# Side-chain changes in an antibody Fv modelled against FtsK

The target is the cell division protein FtsK from Bacillus, possibly a single domain of it.

Target sequence: MSWARLSDEVASEHYEEAKQFVVTLKVVNVTDLQRKFLIGYVAAAKIMERLEEACIVGRYVHGEGRKVLMNI

Starting Fv: VH: QVQLVESGGGLVKPGGSLRLSCVSSGFSVSDYLMSWVRQAPGGGLEWVANINPVGSRTYYVDSVKGRFTSSRDNTKNSLFLQLNSLRAEDTGIYYCTRIGVSSFNWGQGTLVTVSS VL: DVVLTQSPLSLPVILGQPASISCRSSQSLVNSNGYNLFNWFQQRPGQSPRRLIYKVSNRDSGVPERFSGSGSGTDFTLEISRVEAEDVGIYYCMQLVKGIITFGQGTKVEIK

A model of the two together, with the target as the first chain:
Amino acid sequence: MSWARLSDEVASEHYEEAKQFVVTLKVVNVTDLQRKFLIGYVAAAKIMERLEEACIVGRYVHGEGRKVLMNI
Amino acid sequence: QVQLVESGGGLVKPGGSLRLSCVSSGFSVSDYLMSWVRQAPGGGLEWVANINPVGSRTYYVDSVKGRFTSSRDNTKNSLFLQLNSLRAEDTGIYYCTRIGVSSFNWGQGTLVTVSS
Amino acid sequence: DVVLTQSPLSLPVILGQPASISCRSSQSLVNSNGYNLFNWFQQRPGQSPRRLIYKVSNRDSGVPERFSGSGSGTDFTLEISRVEAEDVGIYYCMQLVKGIITFGQGTKVEIK
């Protein structure tokens, strides 16, 4: 099993819970997902990419993180 | 293939109510920011409402606040817009949209006519 | 809230000639707190809108190369390098800020 396949599976497994967690926040970082779900960086980053594509979170802004678009 | 199909439009008198539906396929409505946009006859596009993926937050254009309510039913992969206390200026085609960075999808629209 | 103002509102064009549509935002998008998603849409007669341009300057899938977008801050432009008959319709700028969508008034493009 490749690392890419494993991280895809972990990301998919946690995505629904991550979405519900993130919509309660004003700002979110990849590390928030890592700590909340005890997952690696790559899986958390894949979750964040899906959230950004769906316009749930905004672009990364260095030093400020990502804003949750309907909570600001 | 992403598809959005609106229904529930019709002719109604001022003060009446309608319930619009948007049945979606090719994606899960629970994964995207969804929107209603309307267009008056001969007029431009006007954003009406947004609903977040889990349904916990909705935003409305000021002219419909207190009269329109957006909701979703994830088990039917559907979005709803309840139109109450309708006015003549609410007349138009109502589109359901799926909002994304790399894509932005529209339904065919459903016509709402508010007339005496 | 953000207001988008398009100019011109009516644009008669000659086949094969360039055309340009401007959109001005009432607030700079550079300092936005939210996600800046600036789009251009085309609505042909009798059809639902379709997106032409996203993120200011990226053509959407299947959009001809004659369409280009540019701009920054408060001023944005859609250009058609060589107008074709199929380009007749109404063009809208749009932005998404803090989960709220704002459209311009529309620019009606017609062949002279």

Every structure and binding outcome here comes from computation, not from measurement.

## The heavy-chain loops around K19, M70 and E53

Step 1 combines H:S30G and H:P53L (H: and L: mark the binder's heavy and light chains, target residues have no prefix, and each chain is numbered sequentially). The H:S30 backbone hydrogen-bonds to K19, and H:P53 rests against I56. Predicted binding is much weaker, so the starting design remains the parent sequence. The variant has no reliable pose. Adding a glycine and removing a proline may both loosen the loops, but their effects cannot be separated.

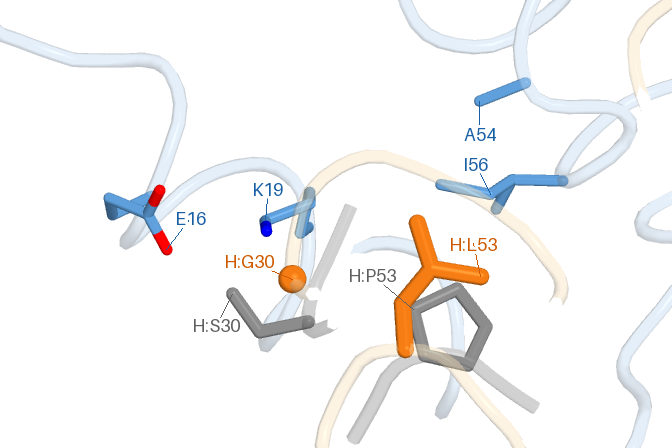
H:S30G and H:P53L near E16, K19, A54 and I56, with old side chains gray, new ones orange and target residues blue. The close-ups each come from a single predicted structure, whose polar contacts are dashed; the text goes by what most predictions agree on, which may be fewer bonds.

Step 2 makes H:I51W and H:N52I in CDR-H2, where H:I51 grazes M70 and H:N52 packs against it. The pair is predicted to be tolerated, with no clear gain, and is not kept. The tryptophan finds no steady partner, and the isoleucine only brushes M70. New contacts, including a salt bridge from H:D31 to R50, may offset those that H:L33 and H:Y59 lose.

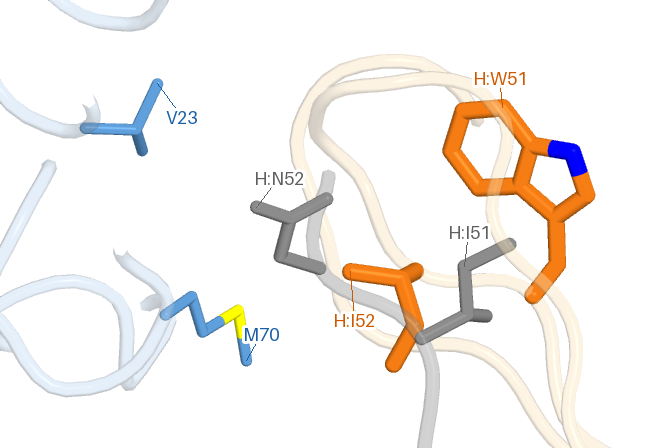
H:I51W and H:N52I with target residues V23 and M70.

Step 3 introduces H:S102D in CDR-H3, replacing a serine that hydrogen-bonds to E53 through both backbone and side chain. The variant is predicted to bind far worse and cannot be placed with confidence. Repulsion between the new carboxylate and E53 is the likely cause.

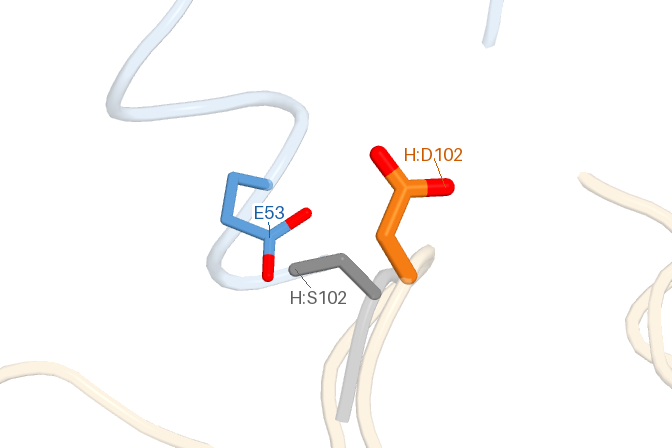
H:S102D beside target residue E53.

## The surface from C55 to R59

Step 4 pairs L:Y35I with L:F38L in CDR-L1. The tyrosine lightly touches R59, and the phenylalanine has no consistent target contact. The result is inferior by the score, and its pose is uncertain. Such sparse contacts do not explain the loss, though the two rings may help shape the loop.

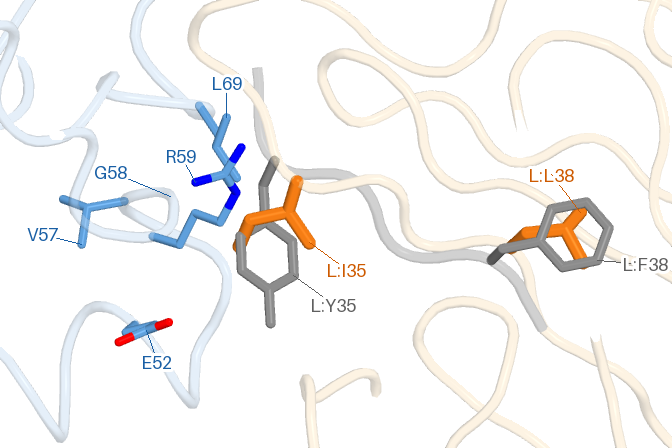
L:Y35I and L:F38L with target residues E52, V57, G58, R59 and L69.

Step 5 makes H:L33W and H:N50F. H:L33 lies against C55 and M70 and shares a backbone hydrogen bond with A54, while H:N50 also contacts M70. Predicted binding is weaker. The tryptophan touches C55 and hydrogen-bonds to its backbone, and H:D31 gains a salt bridge to R50. However, the A54 bond disappears, and both changed positions and H:Y59 lose their packing with M70. Together, the rings may be too bulky for this patch.

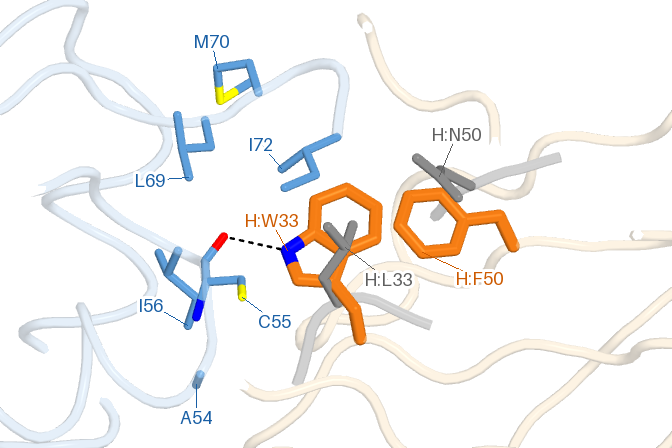
H:L33W and H:N50F among target residues A54, C55, I56 and M70.

Step 6 tests H:P53I alone, replacing the proline that contacts I56. This change is predicted to be damaging, and no dependable pose emerges. Since isoleucine is also nonpolar, the loss suggests that proline's compact ring or its restraint on the backbone matters here.

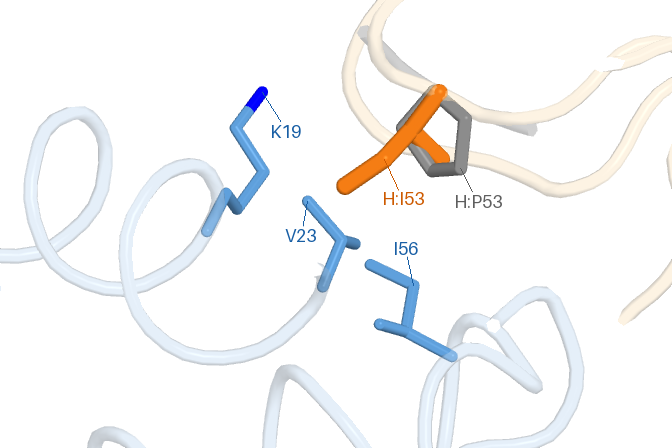
H:P53I with target residues K19, V23 and I56.

## CDR-H3 at E53 and the surrounding loops

Step 7 makes H:S102Y, again replacing the serine hydrogen-bonded to E53. Predicted binding is about unchanged, and the parent sequence is still the starting design. Tyrosine keeps the backbone bond but trades the side-chain bond for packing against E53. Gains at H:D31, H:P53 and H:V101 may balance lost contacts with A54 and C55. The position evidently has room for bulk, which points to charge as the problem with aspartate.

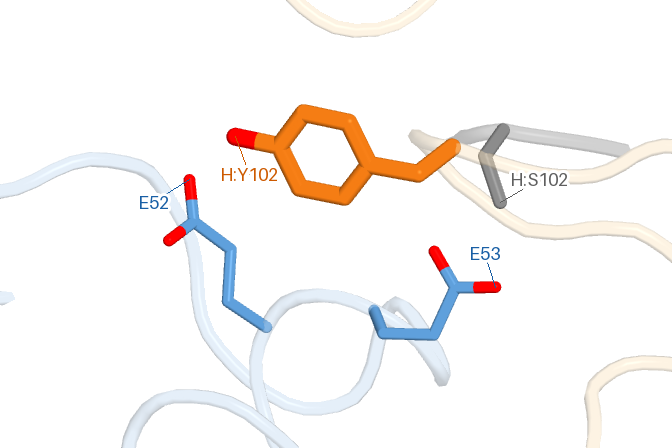
H:S102Y beside target residues E52 and E53.

Step 8 combines H:L33I, at the leucine contacting A54, C55 and M70, with H:S102T, at the serine bonded to E53. The variant is predicted to bind better and becomes the parent sequence. Isoleucine stays against C55 and M70, though without the backbone bond to A54. Threonine retains both hydrogen bonds to E53 and adds packing, plausibly through its extra methyl group. Neither change is tested alone, so the gain belongs to the pair.

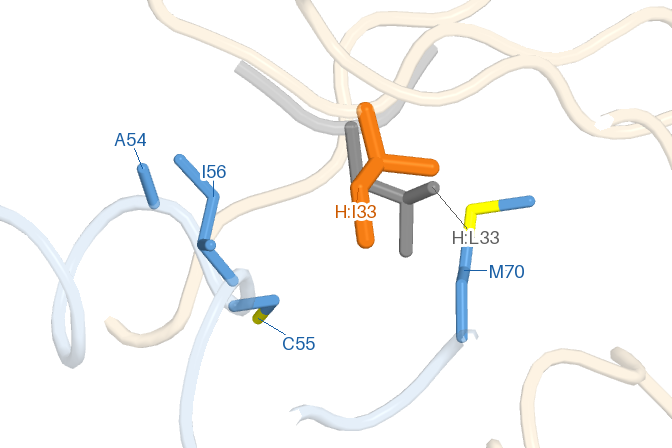
H:L33I with target residues A54, C55, I56 and M70.

Step 9 introduces H:G100M and L:N33I. The glycine only skims E53 and C55, and the asparagine leans on K67. This pair is far inferior by the score and is dropped. Methionine packs against E53, isoleucine still meets K67, and H:R57 loses its packing with N71. These modest differences do not account for so large a loss. CDR-H3 may need glycine's backbone freedom, or the charged K67 may prefer a polar neighbor.

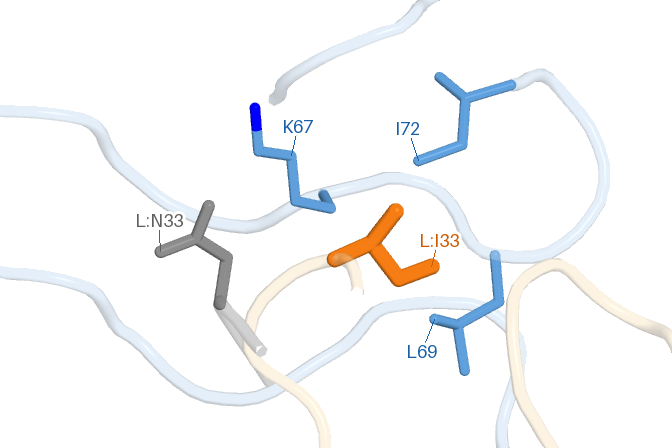
L:N33I near K67, L69 and I72, with the old binder superimposed on the new pose.

Step 10 makes H:S30K and H:S103F. The first serine bonds to K19 through its backbone, and the second makes marginal contact with E53. The changes are predicted to be advantageous, and both enter the parent sequence. Lysine preserves the backbone bond and forms a salt bridge with E16, although it sits near the like charge of K19. Phenylalanine lies against E53. Elsewhere, H:R57 gains packing with M70, and the L:V30 backbone bonds to R59. The charge pairing, the added packing or both could underlie the gain.

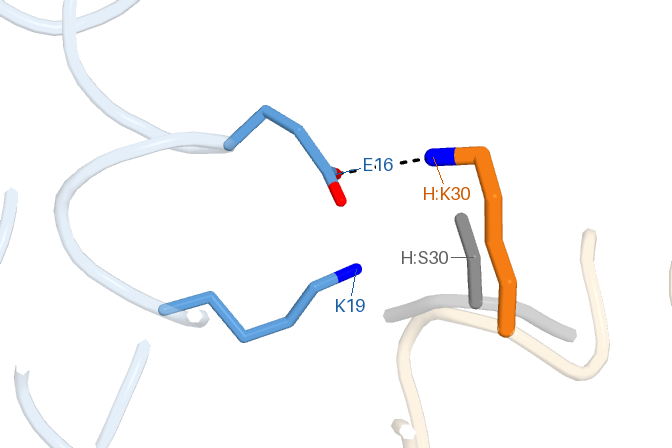
H:S30K with target residues E16 and K19.

## Heavy- and light-chain contacts around C55, L69 and M70

Step 11 pairs H:T58L with H:I99D. H:T58 scarcely reaches M70, whereas H:I99 sits against C55. The variant is predicted to bind far more weakly, and its placement is unresolved. A charge in the nonpolar contact with C55 is a plausible cause, since burying a carboxylate is costly, but H:T58L may contribute.

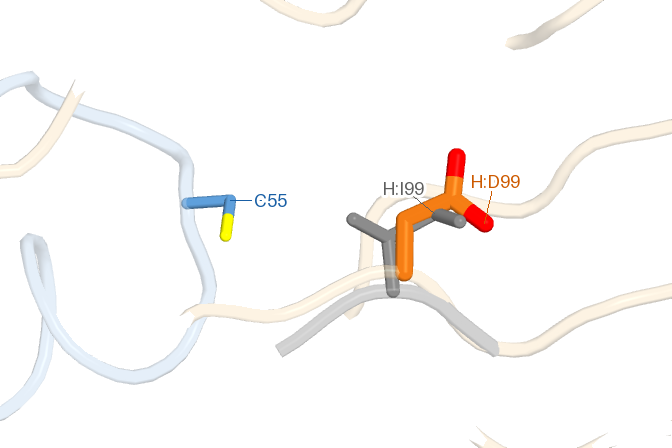
H:I99D beside C55, with the variant superimposed on the pose of the parent sequence.

Step 12 makes H:V101R and L:G99M. The valine packs against E53 and shares a backbone hydrogen bond with it, and the CDR-L3 glycine makes a similar bond with L69. The pair is predicted to bind worse. Arginine adds a salt bridge to E52 and methionine reaches M70, but the pose shifts. The L69 bond is lost, as are the contacts of H:I33 with C55 and H:N50 with M70. These losses appear to outweigh the new contacts.

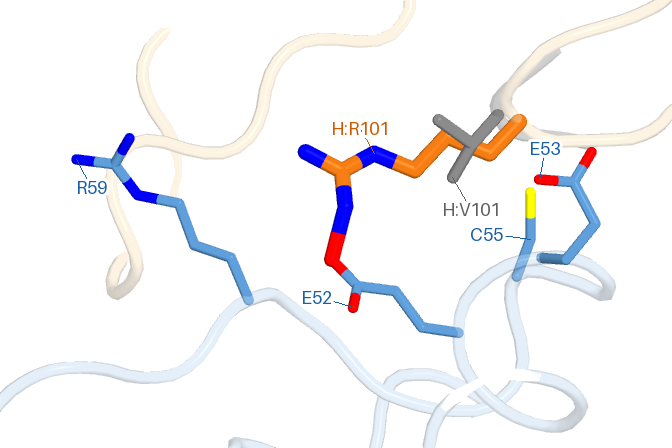
H:V101R with target residues E52, E53, C55 and R59.

Step 13 combines H:P53R, at the proline against I56, with L:L96F, at a leucine against L69. Predicted binding is much weaker, with no trustworthy pose. The result fits the earlier suggestion that CDR-H2 depends on its proline, although the larger ring could also crowd L69.

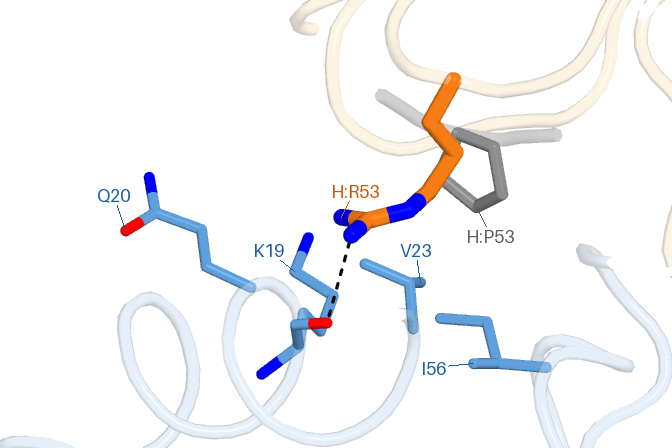
H:P53R with target residues K19, Q20, V23 and I56.

Step 14 introduces L:Y35F and L:G99K. The tyrosine brushes R59, and the glycine backbone bonds to that of L69. The changes are predicted to be severely damaging, and the model settles on no clear pose. Both variants that replace L:G99 lose ground, so a side chain there may obstruct the approach to L69. Each carries a second change, however, and here the missing tyrosine hydroxyl could also matter.

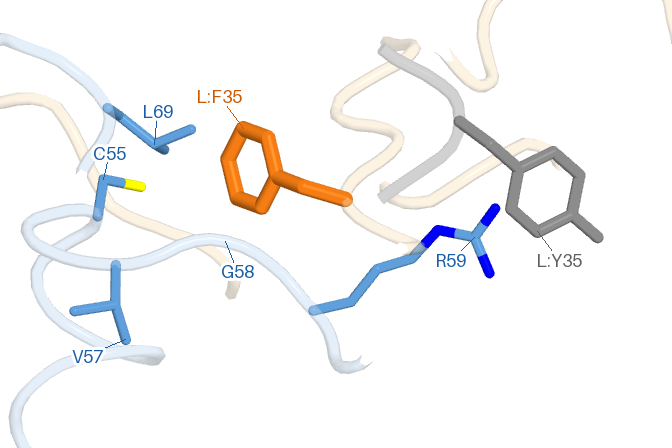
L:Y35F near C55, G58, R59 and L69, with the variant superimposed on the pose of the parent sequence.

Step 15 makes H:Y59L in the parent sequence from step 10. The tyrosine rests on M70 and hydrogen-bonds to the backbones of M70 and I72. The variant is predicted to bind more tightly, and the change is kept. Leucine gives up those bonds but still contacts M70. H:R57 now bonds to the M70 backbone instead of N71, L:Y35 gains packing with G58 and L69, and L:V30 loses its bond to R59. The smaller nonpolar side chain may let neighboring loops settle more closely around this segment.

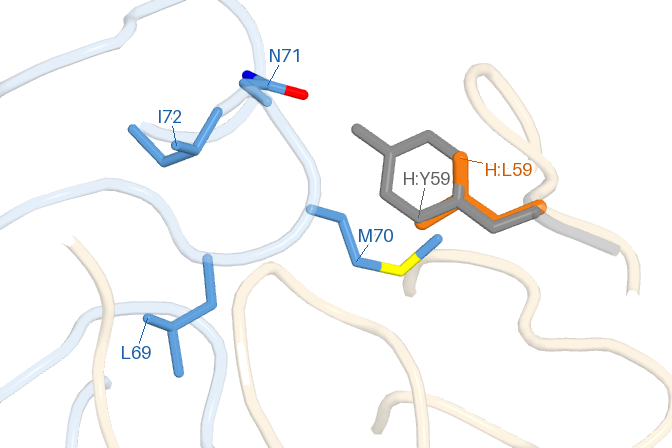
H:Y59L with target residues L69, M70, N71 and I72.

## The interface as a whole

The best design carries H:S30K, H:L33I, H:Y59L, H:S102T and H:S103F, with the light chain unchanged. It is predicted to bind far better than the starting design, and its interface is modelled with confidence.

Final Fv: VH: QVQLVESGGGLVKPGGSLRLSCVSSGFSVKDYIMSWVRQAPGGGLEWVANINPVGSRTLYVDSVKGRFTSSRDNTKNSLFLQLNSLRAEDTGIYYCTRIGVTFFNWGQGTLVTVSS VL: DVVLTQSPLSLPVILGQPASISCRSSQSLVNSNGYNLFNWFQQRPGQSPRRLIYKVSNRDSGVPERFSGSGSGTDFTLEISRVEAEDVGIYYCMQLVKGIITFGQGTKVEIK

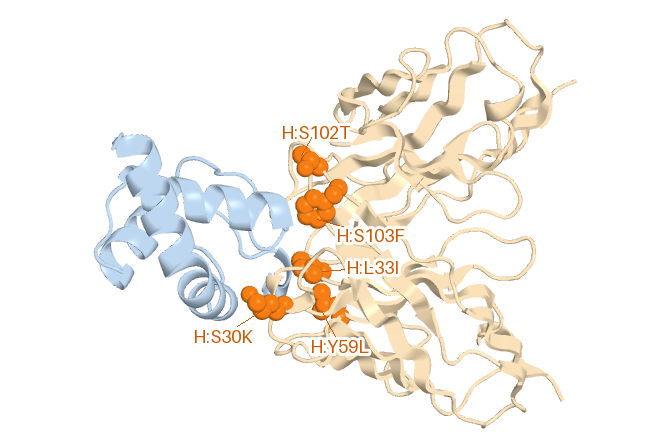
The whole final complex, with the target pale blue, the binder pale orange and side chains that differ from the start as orange spheres.

The predictions favor medium-sized aliphatic side chains around C55 and M70, supplied by H:I33, H:L59, H:I99, L:L37 and L:L96, with H:N50 and H:N52 also flanking M70. At E53, they favor neutral residues that combine packing with hydrogen bonds, as H:V101 and H:T102 do, with the ring of H:F103 alongside. On the helix bearing E16 and K19, H:K30 and H:D31 provide complementary charges. Of the retained changes, only H:Y59L shows its predicted benefit in isolation.

The predictions also favor keeping H:P53 against I56 and, on the less direct evidence of paired changes, H:G100, L:G99 and L:Y35. They disfavor an acidic side chain facing E53 and probably one facing C55, as well as large rings placed together at H:33 and H:50. An added salt bridge appears worthwhile only when the packing around C55 and M70 is preserved.